# Minibinder variants against the KH domain of Campylobacter jejuni Era

A leucine on a β-strand, surrounded by lysines and arginines, marks the binding site examined here. It belongs to the KH type-2 domain of the GTPase Era from Campylobacter jejuni, the target of a 91-residue minibinder.

Target sequence: YRDFILESIYENLSDELPYSSEVLINRTKDTPNLLILEANIITDTNSHKGMLIGKEGATLKRIGKDARFKISKLAQKKVLLKLFVTVKK

Starting binder sequence: PNVDYAELERILRGLSPEGLLAVFRAYVRALPFTTEEYNRFVREHLRIAEAQVAGLSEEAREQFFVDFQDLEDKLIEEVERGEREREAAAQ

In silico complex, binder last:
């Protein structure tokens, strides 16, 4: 599922940001009717964090929606995806 | 639209998870939000609702967030379409 989140970042932001970003799945809860994923997007700078989040959080929301769609098609169930953005030191 | 967030918090106080969703849907469908205004409304509504569901079981909280996510996914499309139509009509 990490790769779907990275793909969604790439599709919503250009070029260098996907290559400098890491995604870690912090929590998975897999039930018959629901897959819950909590993931942390790790980026190099506060500037990249701002690009990932976007104005009023719009970019991160769009990334999350796109990623949920891809993951739910593979998992064949509804997905709750919680995304966080952290700057790596 | 100019949402009165203090009044919203009063309206949401004490509502069930279903009531929180119903108010969210009602506001979005009653007001001509731009995409930016909608995203702010989502954030503020969710902040208030999270505080109200915090005392529920883990399963009830998870179900609320799933239901909210599903409702938001549908409504953002309506908001974006409405914004485009209003912009086109203003030309």
């Amino acid at each position: 599922y990490r790769d779907f989140i990275l793909e969604s970042i790439y599709e919503n932001l250009s070029d260098e940001l996907p290559y400098s970003s890491e995604v870690l799945i912090n929590r998975t809860k897999d039930t018959p009717n629901l897959l819950i994923l909590e993931a942390n997007i790790i980026t190099d700078t506060n500037s990249h964090k701002g690009m990932l989040i976007g104005k009023e959080g719009a970019t991160l929301k769009r990334i999350g929606k796109d990623a949920r769609f891809k993951i739910s098609k593979l998992a064949q169930k509804k997905v709750l995806l919680k995304l966080f953005v952290t700057v790596k030191k | 639209p100019n949402v009165d967030y203090a009044e919203l918090e009063r309206i949401l106080r004490g509502l069930s998870p279903e009531g929180l969703l119903a108010v969210f849907r009602a506001y979005v469908r009653a007001l001509p939000f731009t995409t930016e205004e909608y995203n702010r409304f989502v954030r503020e509504h969710l902040r208030i609702a999270e505080a109200q569901v915090a005392g529920l079981s883990e399963e009830a909280r998870e179900q609320f967030f799933v239901d909210f996510q599903d409702l938001e996914d549908k409504l953002i499309e309506e908001v974006e379409r409405g914004e485009r139509e209003r912009e086109a009509a203003a030309q």

Nothing was assayed, and all structures and effects on binding were model predictions.

In the starting complex, F65, V66 and Q69 of binder helix 4 gathered around that leucine, target L80. Acidic residues along the same helix paired with target R27, K29, K61, K65, R68 and K78, while binder helix 3 met the target loop carrying K55 and E56. Each step applied one or two mutations to the template, the best-ranked binder up to that point, and was compared with it.

## 1. R40E+Q69E

The affinity of the R40E+Q69E variant was estimated to be lower than that of the template. Binder R40 had only grazed target E56. Binder Q69 had rested against target R68 and L80 and hydrogen-bonded to R68 and the backbone of V79 and L81. The variant could not be placed reliably and was dropped. Glutamate lacks glutamine's hydrogen-bond donor, a plausible cost, but repulsion between binder E40 and target E56 may also have contributed.

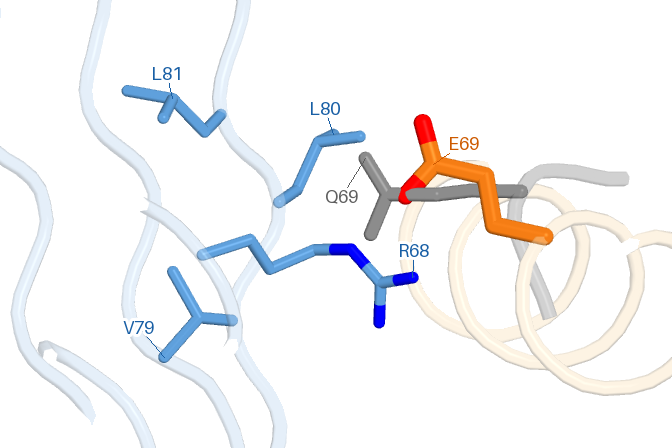
Q69E, with the old side chain in gray, the new one in orange and target R68, V79, L80 and L81 in blue. In every panel, a dashed line is a polar contact in that particular model; the description keeps to bonds found in a majority of the models.

## 2. E36R+E62L

The binder bearing E36R+E62L was predicted to underperform the template. Binder E36 had formed a salt bridge with target K55, and binder E62 had paired with target R27 and K29 while touching I36. No dependable complex emerged, and the template was kept. Both mutations removed an acid facing basic residues, so poorer charge complementarity was a likely cause, although their shares could not be separated.

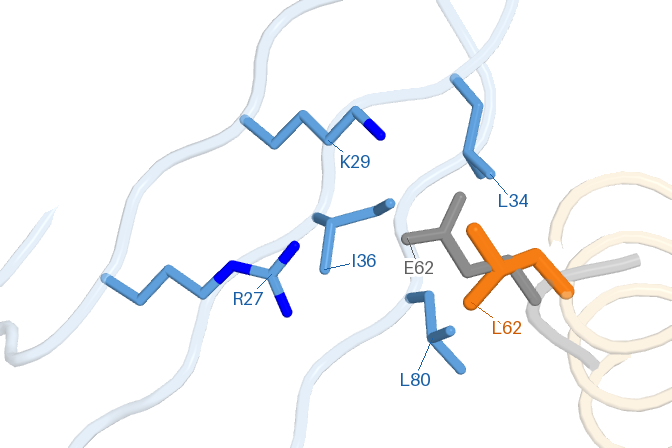
E62L beside target R27, K29, L34, I36 and L80.

## 3. N39H

In this binder, N39H boosted predicted binding. The asparagine, on helix 3, had touched target E56 and A58 and hydrogen-bonded to K61. Histidine gave up the hydrogen bond but lay against all of these residues, suggesting that its flat ring covered the patch better. N39H entered the template.

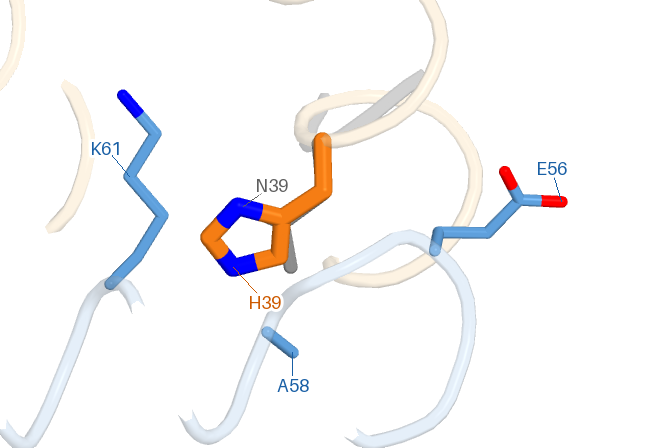
N39H with target E56, A58 and K61.

## 4. D73Q

For the modelled complex, D73Q was an affinity-reducing change. Binder D73, on helix 4, had formed a salt bridge with target R68 and met K65 through packing and a backbone hydrogen bond. Glutamine still touched K65 but lost that bond, and offered R68 only a neutral hydrogen bond. The binder also shifted, losing its Q69 bond to the target V79 backbone and its E72 packing against target K61. The negative charge appeared to matter, and D73 was retained.

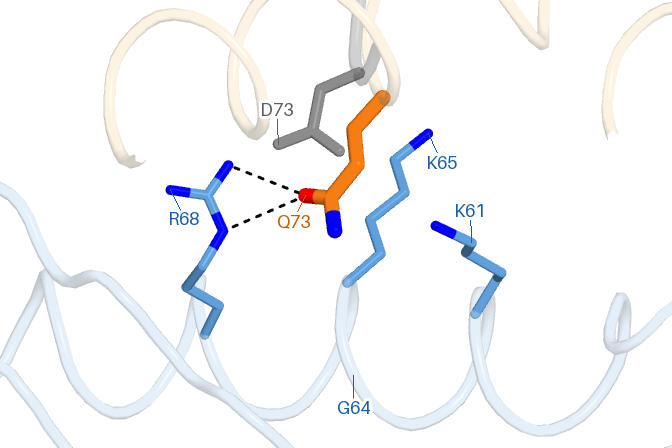
D73Q near target K61, G64, K65 and R68.

## 5. Q69I

When Q69I was evaluated, the result was predicted to be a far looser binder than the template. Binder Q69 had lain against target R68 and L80 while hydrogen-bonding to the backbone of V79 and L81. An isoleucine side chain cannot make such bonds, which may explain why no trustworthy binding mode was found. Glutamine stayed.

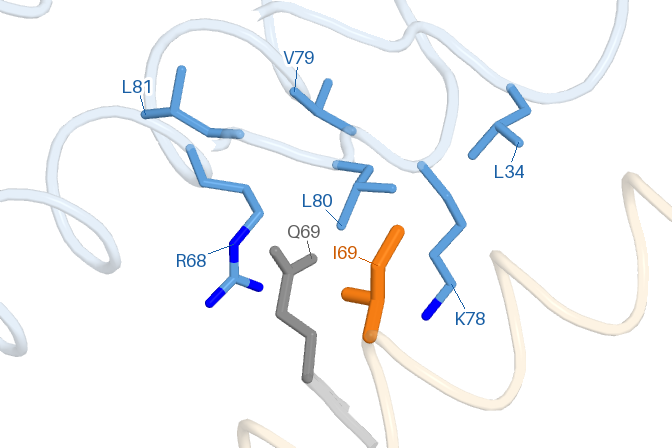
Q69I among target L34, R68, K78, V79, L80 and L81.

## 6. E58W+Q69I

The estimated affinity of the E58W+Q69I variant was far below the template's. Besides removing the glutamine, the pair replaced binder E58, the salt-bridge partner of target R27. The variant's position on the target was uncertain, and it was discarded. Because Q69I alone had fared similarly, little could be concluded about the tryptophan.

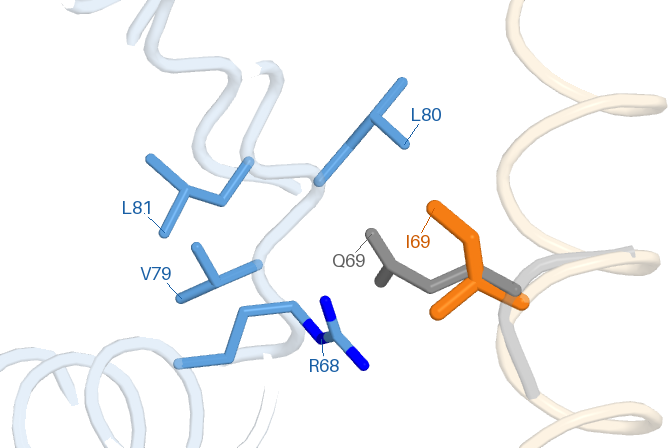
Q69I, with the variant laid onto the earlier design's pose, beside target R68, V79, L80 and L81.

## 7. E36Q+R43K

The binder bearing E36Q+R43K performed about like the template in the predictions. Binder K43 preserved the salt bridge that arginine had made with target E56. Binder Q36 still touched target K55 and lost the charge pairing, but it also removed a negative charge close to target E56. These effects may have cancelled. Neither mutation was carried forward.

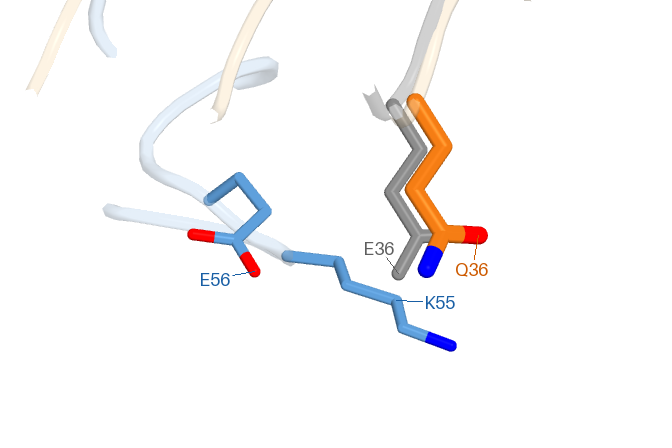
E36Q next to target K55 and E56.

## 8. D73W

In this binder, D73W sharply reduced computed binding. The aspartate had engaged target K65 and R68, whereas the variant yielded no reliable complex in which to inspect new contacts. Tryptophan presumably compounded the loss of charge seen in step 4 with excess bulk against the target helix. The template was unchanged.

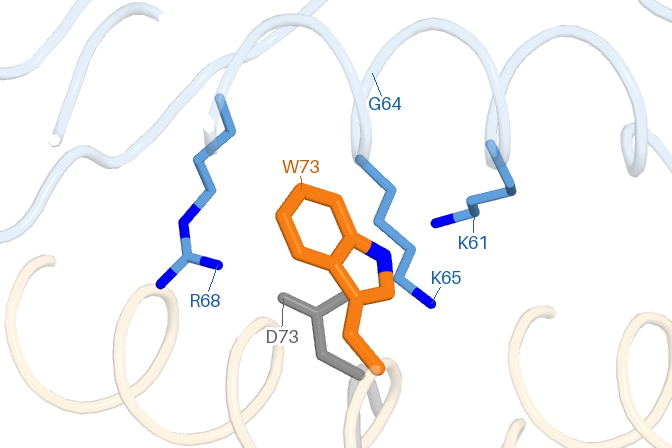
D73W with target K61, G64, K65 and R68.

## 9. R43P

R43P was modelled as a strongly affinity-reducing change. Binder R43 had paired with target E56, and the proline variant could not be positioned with confidence. Proline both removes the charge and interrupts helical hydrogen bonding, so distortion of binder helix 3 may have added to the loss. Arginine was kept.

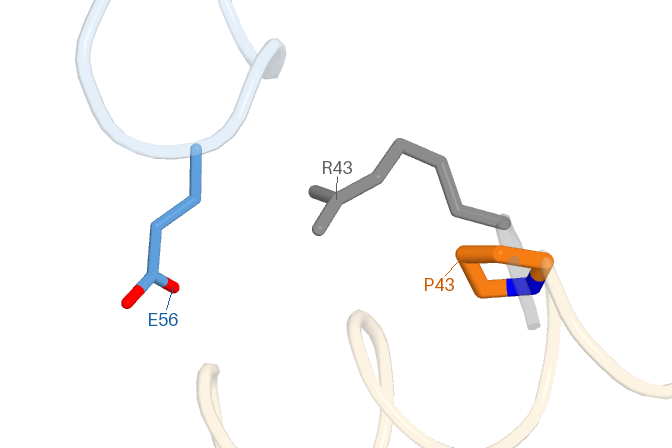
R43P and target E56.

## 10. V66A

Evaluation of V66A gave a binder predicted to be tighter than the template. Valine, on helix 4, had contacted target L34, K78 and L80, while alanine reached only L34 and K78. Binder D67 gained a salt bridge with target K78, although binder R40 lost touch with target E56 and binder Q69 lost its bond to the target V79 backbone. The smaller side chain may have let the helix settle more favorably against the strands. V66A joined the template.

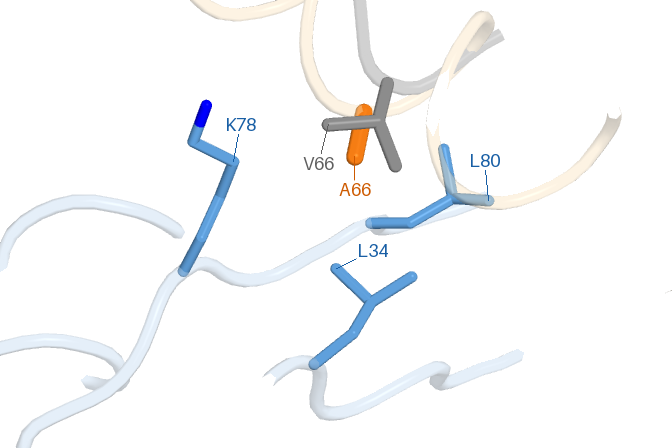
V66A with target L34, K78 and L80.

## 11. A66W

The A66W variant's affinity was estimated to be far lower than the template's. Alanine had sat against target L34 and K78, and with tryptophan no convincing arrangement was obtained. Together with step 10, this suggested that binder position 66 had little room. Alanine remained.

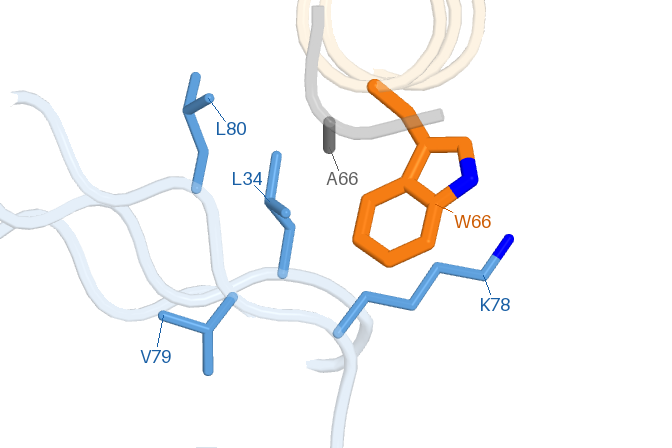
A66W beside target L34, K78, V79 and L80.

## 12. R43V+E62L

The binder bearing R43V+E62L underperformed the template in the calculations. Binder V43 made no lasting contact where arginine had paired with target E56. Binder L62 kept the contact with target I36 but lost the glutamate's packing and salt bridge with K29. Either lost charge pair could have accounted for the decline, and both mutations were set aside.

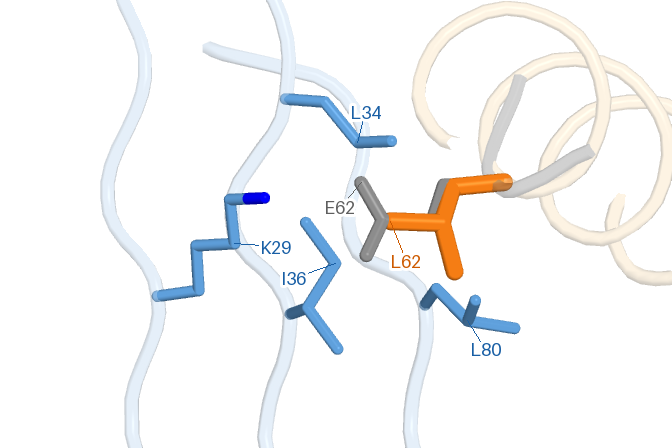
E62L near target K29, L34, I36 and L80.

## 13. F65L+E77D

In this binder, F65L+E77D boosted modelled binding. On helix 4, leucine rested on target L80 as phenylalanine had, and aspartate kept the salt bridge with target K65 without the glutamate's packing. Binder E62 also stopped leaning on target K29. These contacts did not explain the gain, and neither mutation could be credited alone. Both were carried forward.

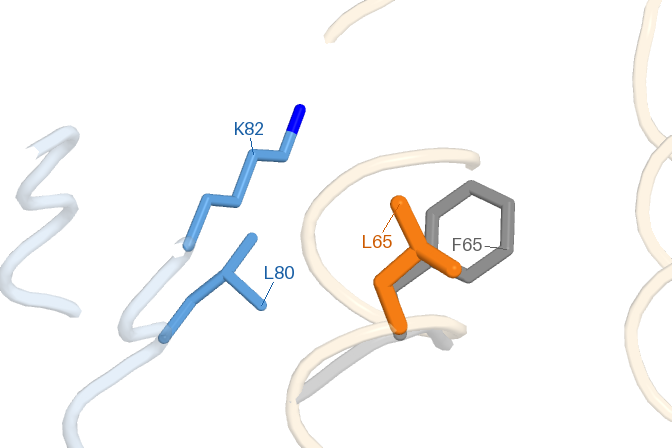
F65L with target L80 and K82.

## 14. D73W

On the updated template, D73W was predicted to be a strongly affinity-reducing change. Tryptophan spread over target G64, K65 and R68, but the aspartate's salt bridge with R68 was gone. Binder D70 paired with that arginine instead, while binder H39 lost contact with target E56 and binder E58 lost a salt bridge with target K29. The broader local contact apparently did not repay the missing charge and wider disturbance, so D73 stayed.

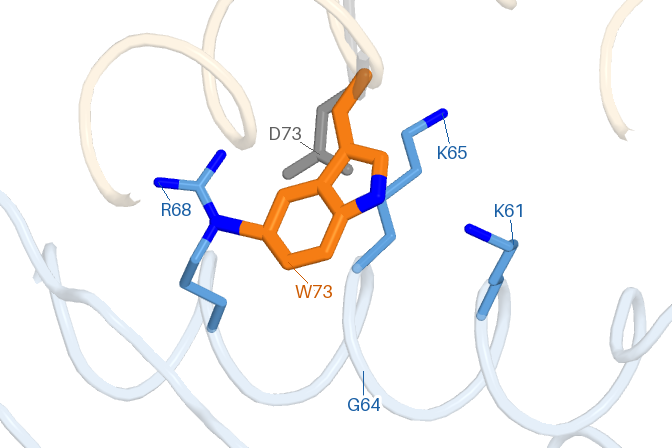
D73W against target K61, G64, K65 and R68.

## 15. L65Y+D73W

With L65Y+D73W under evaluation, the resulting binder was expected to be far looser than the template. Binder L65 had touched target L80, and binder D73 had engaged target K65 and R68. The variant's placement was unresolved, and it was rejected. D73W alone had produced a large predicted loss, so the effect of tyrosine remained unknown.

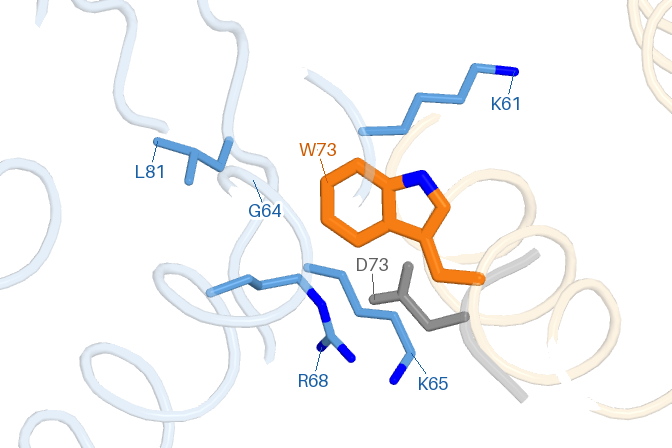
D73W among target K61, G64, K65, R68 and L81.

## 16. E80S

The E80S variant's estimated affinity was close to that of the template. Neither glutamate nor serine at this position on binder helix 4 made persistent contact with the target, consistent with a site outside the working interface. The template kept E80.

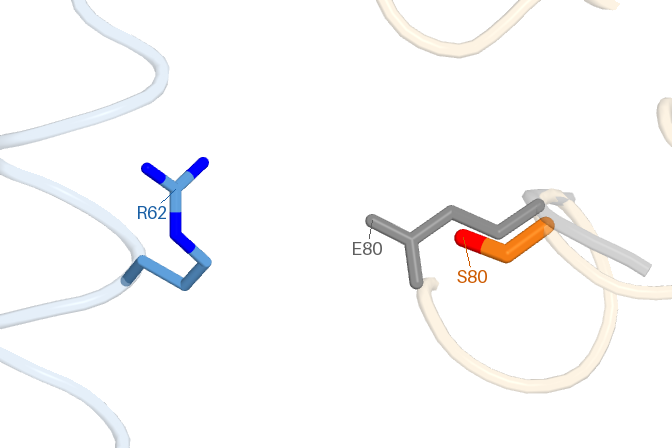
E80S and target R62.

## 17. H39R

The binder bearing H39R was computed to underperform the template. Histidine had covered target E56, A58 and K61, whereas arginine touched only A58, and binder E36 no longer lay against target K55. A long, positive side chain probably fitted this patch poorly, perhaps because of the like charge on target K61. Histidine was retained.

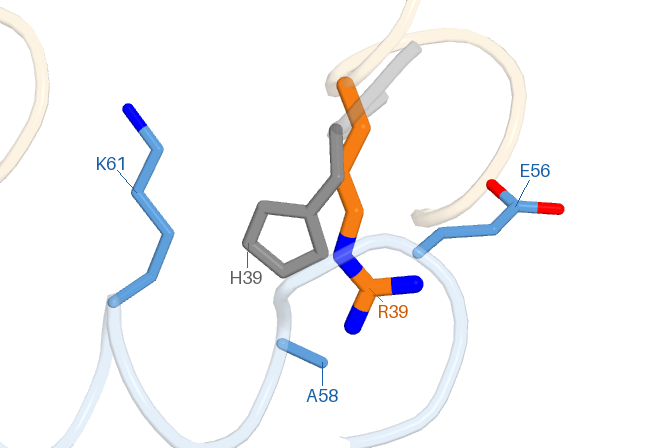
H39R near target E56, A58 and K61.

## 18. V42S+D70E

In this binder, V42S+D70E boosted predicted binding. On helix 3, V42 had merely brushed target K61, and serine made no sustained contact. On helix 4, D70 had touched target K78, and glutamate formed a salt bridge with it. The longer reach of the acid was a plausible explanation, but neither mutation was tested alone. Both were adopted.

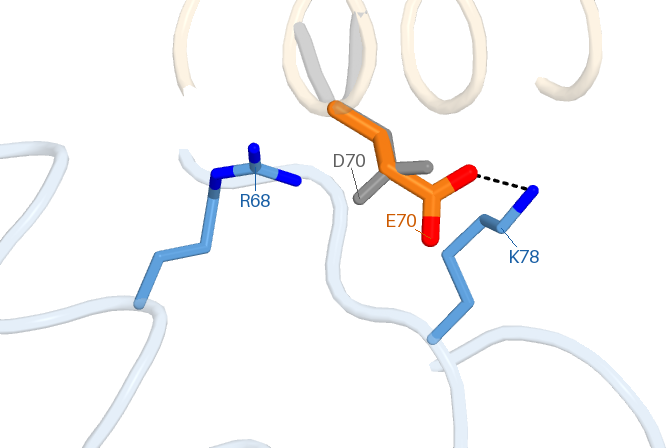
D70E with target R68 and K78.

## The best-ranked design

The best design carried N39H+V42S+F65L+V66A+D70E+E77D. It ranked far above the starting binder in predicted binding, and its interface was modelled with confidence.

Final binder sequence: PNVDYAELERILRGLSPEGLLAVFRAYVRALPFTTEEYHRFSREHLRIAEAQVAGLSEEAREQFLADFQELEDKLIDEVERGEREREAAAQ

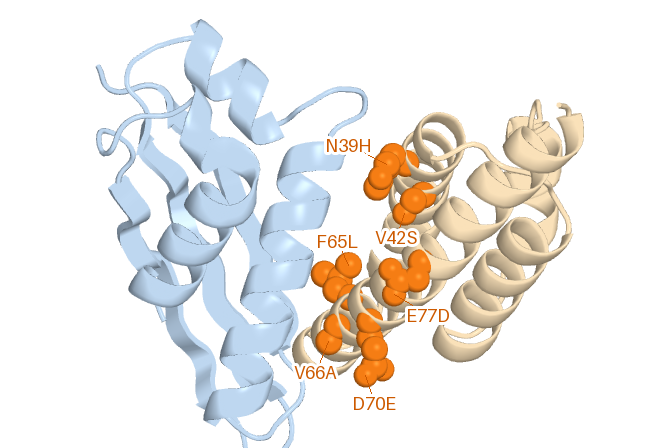
The whole final complex, with the target in pale blue, the binder in pale orange and the side chains that differ from the start as orange spheres.

## What the target wants from a binder

The predictions favored an acidic helix with a compact nonpolar center. At that center, binder L65 and A66 lay against target L80, with A66 also meeting L34 and K78. Small size was preferred at position 66, whereas leucine at 65 was supported only jointly with E77D. Glutamine was favored at position 69, probably because its amide could bond to the target strand's backbone, at L81 in the final complex.

Around the center, binder E58 and E62 paired with target R27 and K29, and binder D67 and E70 with target K78. Binder E72, D73 and D77 paired with target K61, R68 and K65, respectively. The evidence was clearest for D73, where both uncharged replacements lowered predicted binding. On helix 3, the predictions favored histidine over asparagine or arginine at position 39, and a positive residue at 43 facing target E56. Lysine appeared to serve there too, when accompanied by E36Q.

The predictions argued most strongly against tryptophan at binder positions 66 and 73, isoleucine at 69 and proline at 43. Paired mutations that removed or reversed complementary charges were also generally disfavored.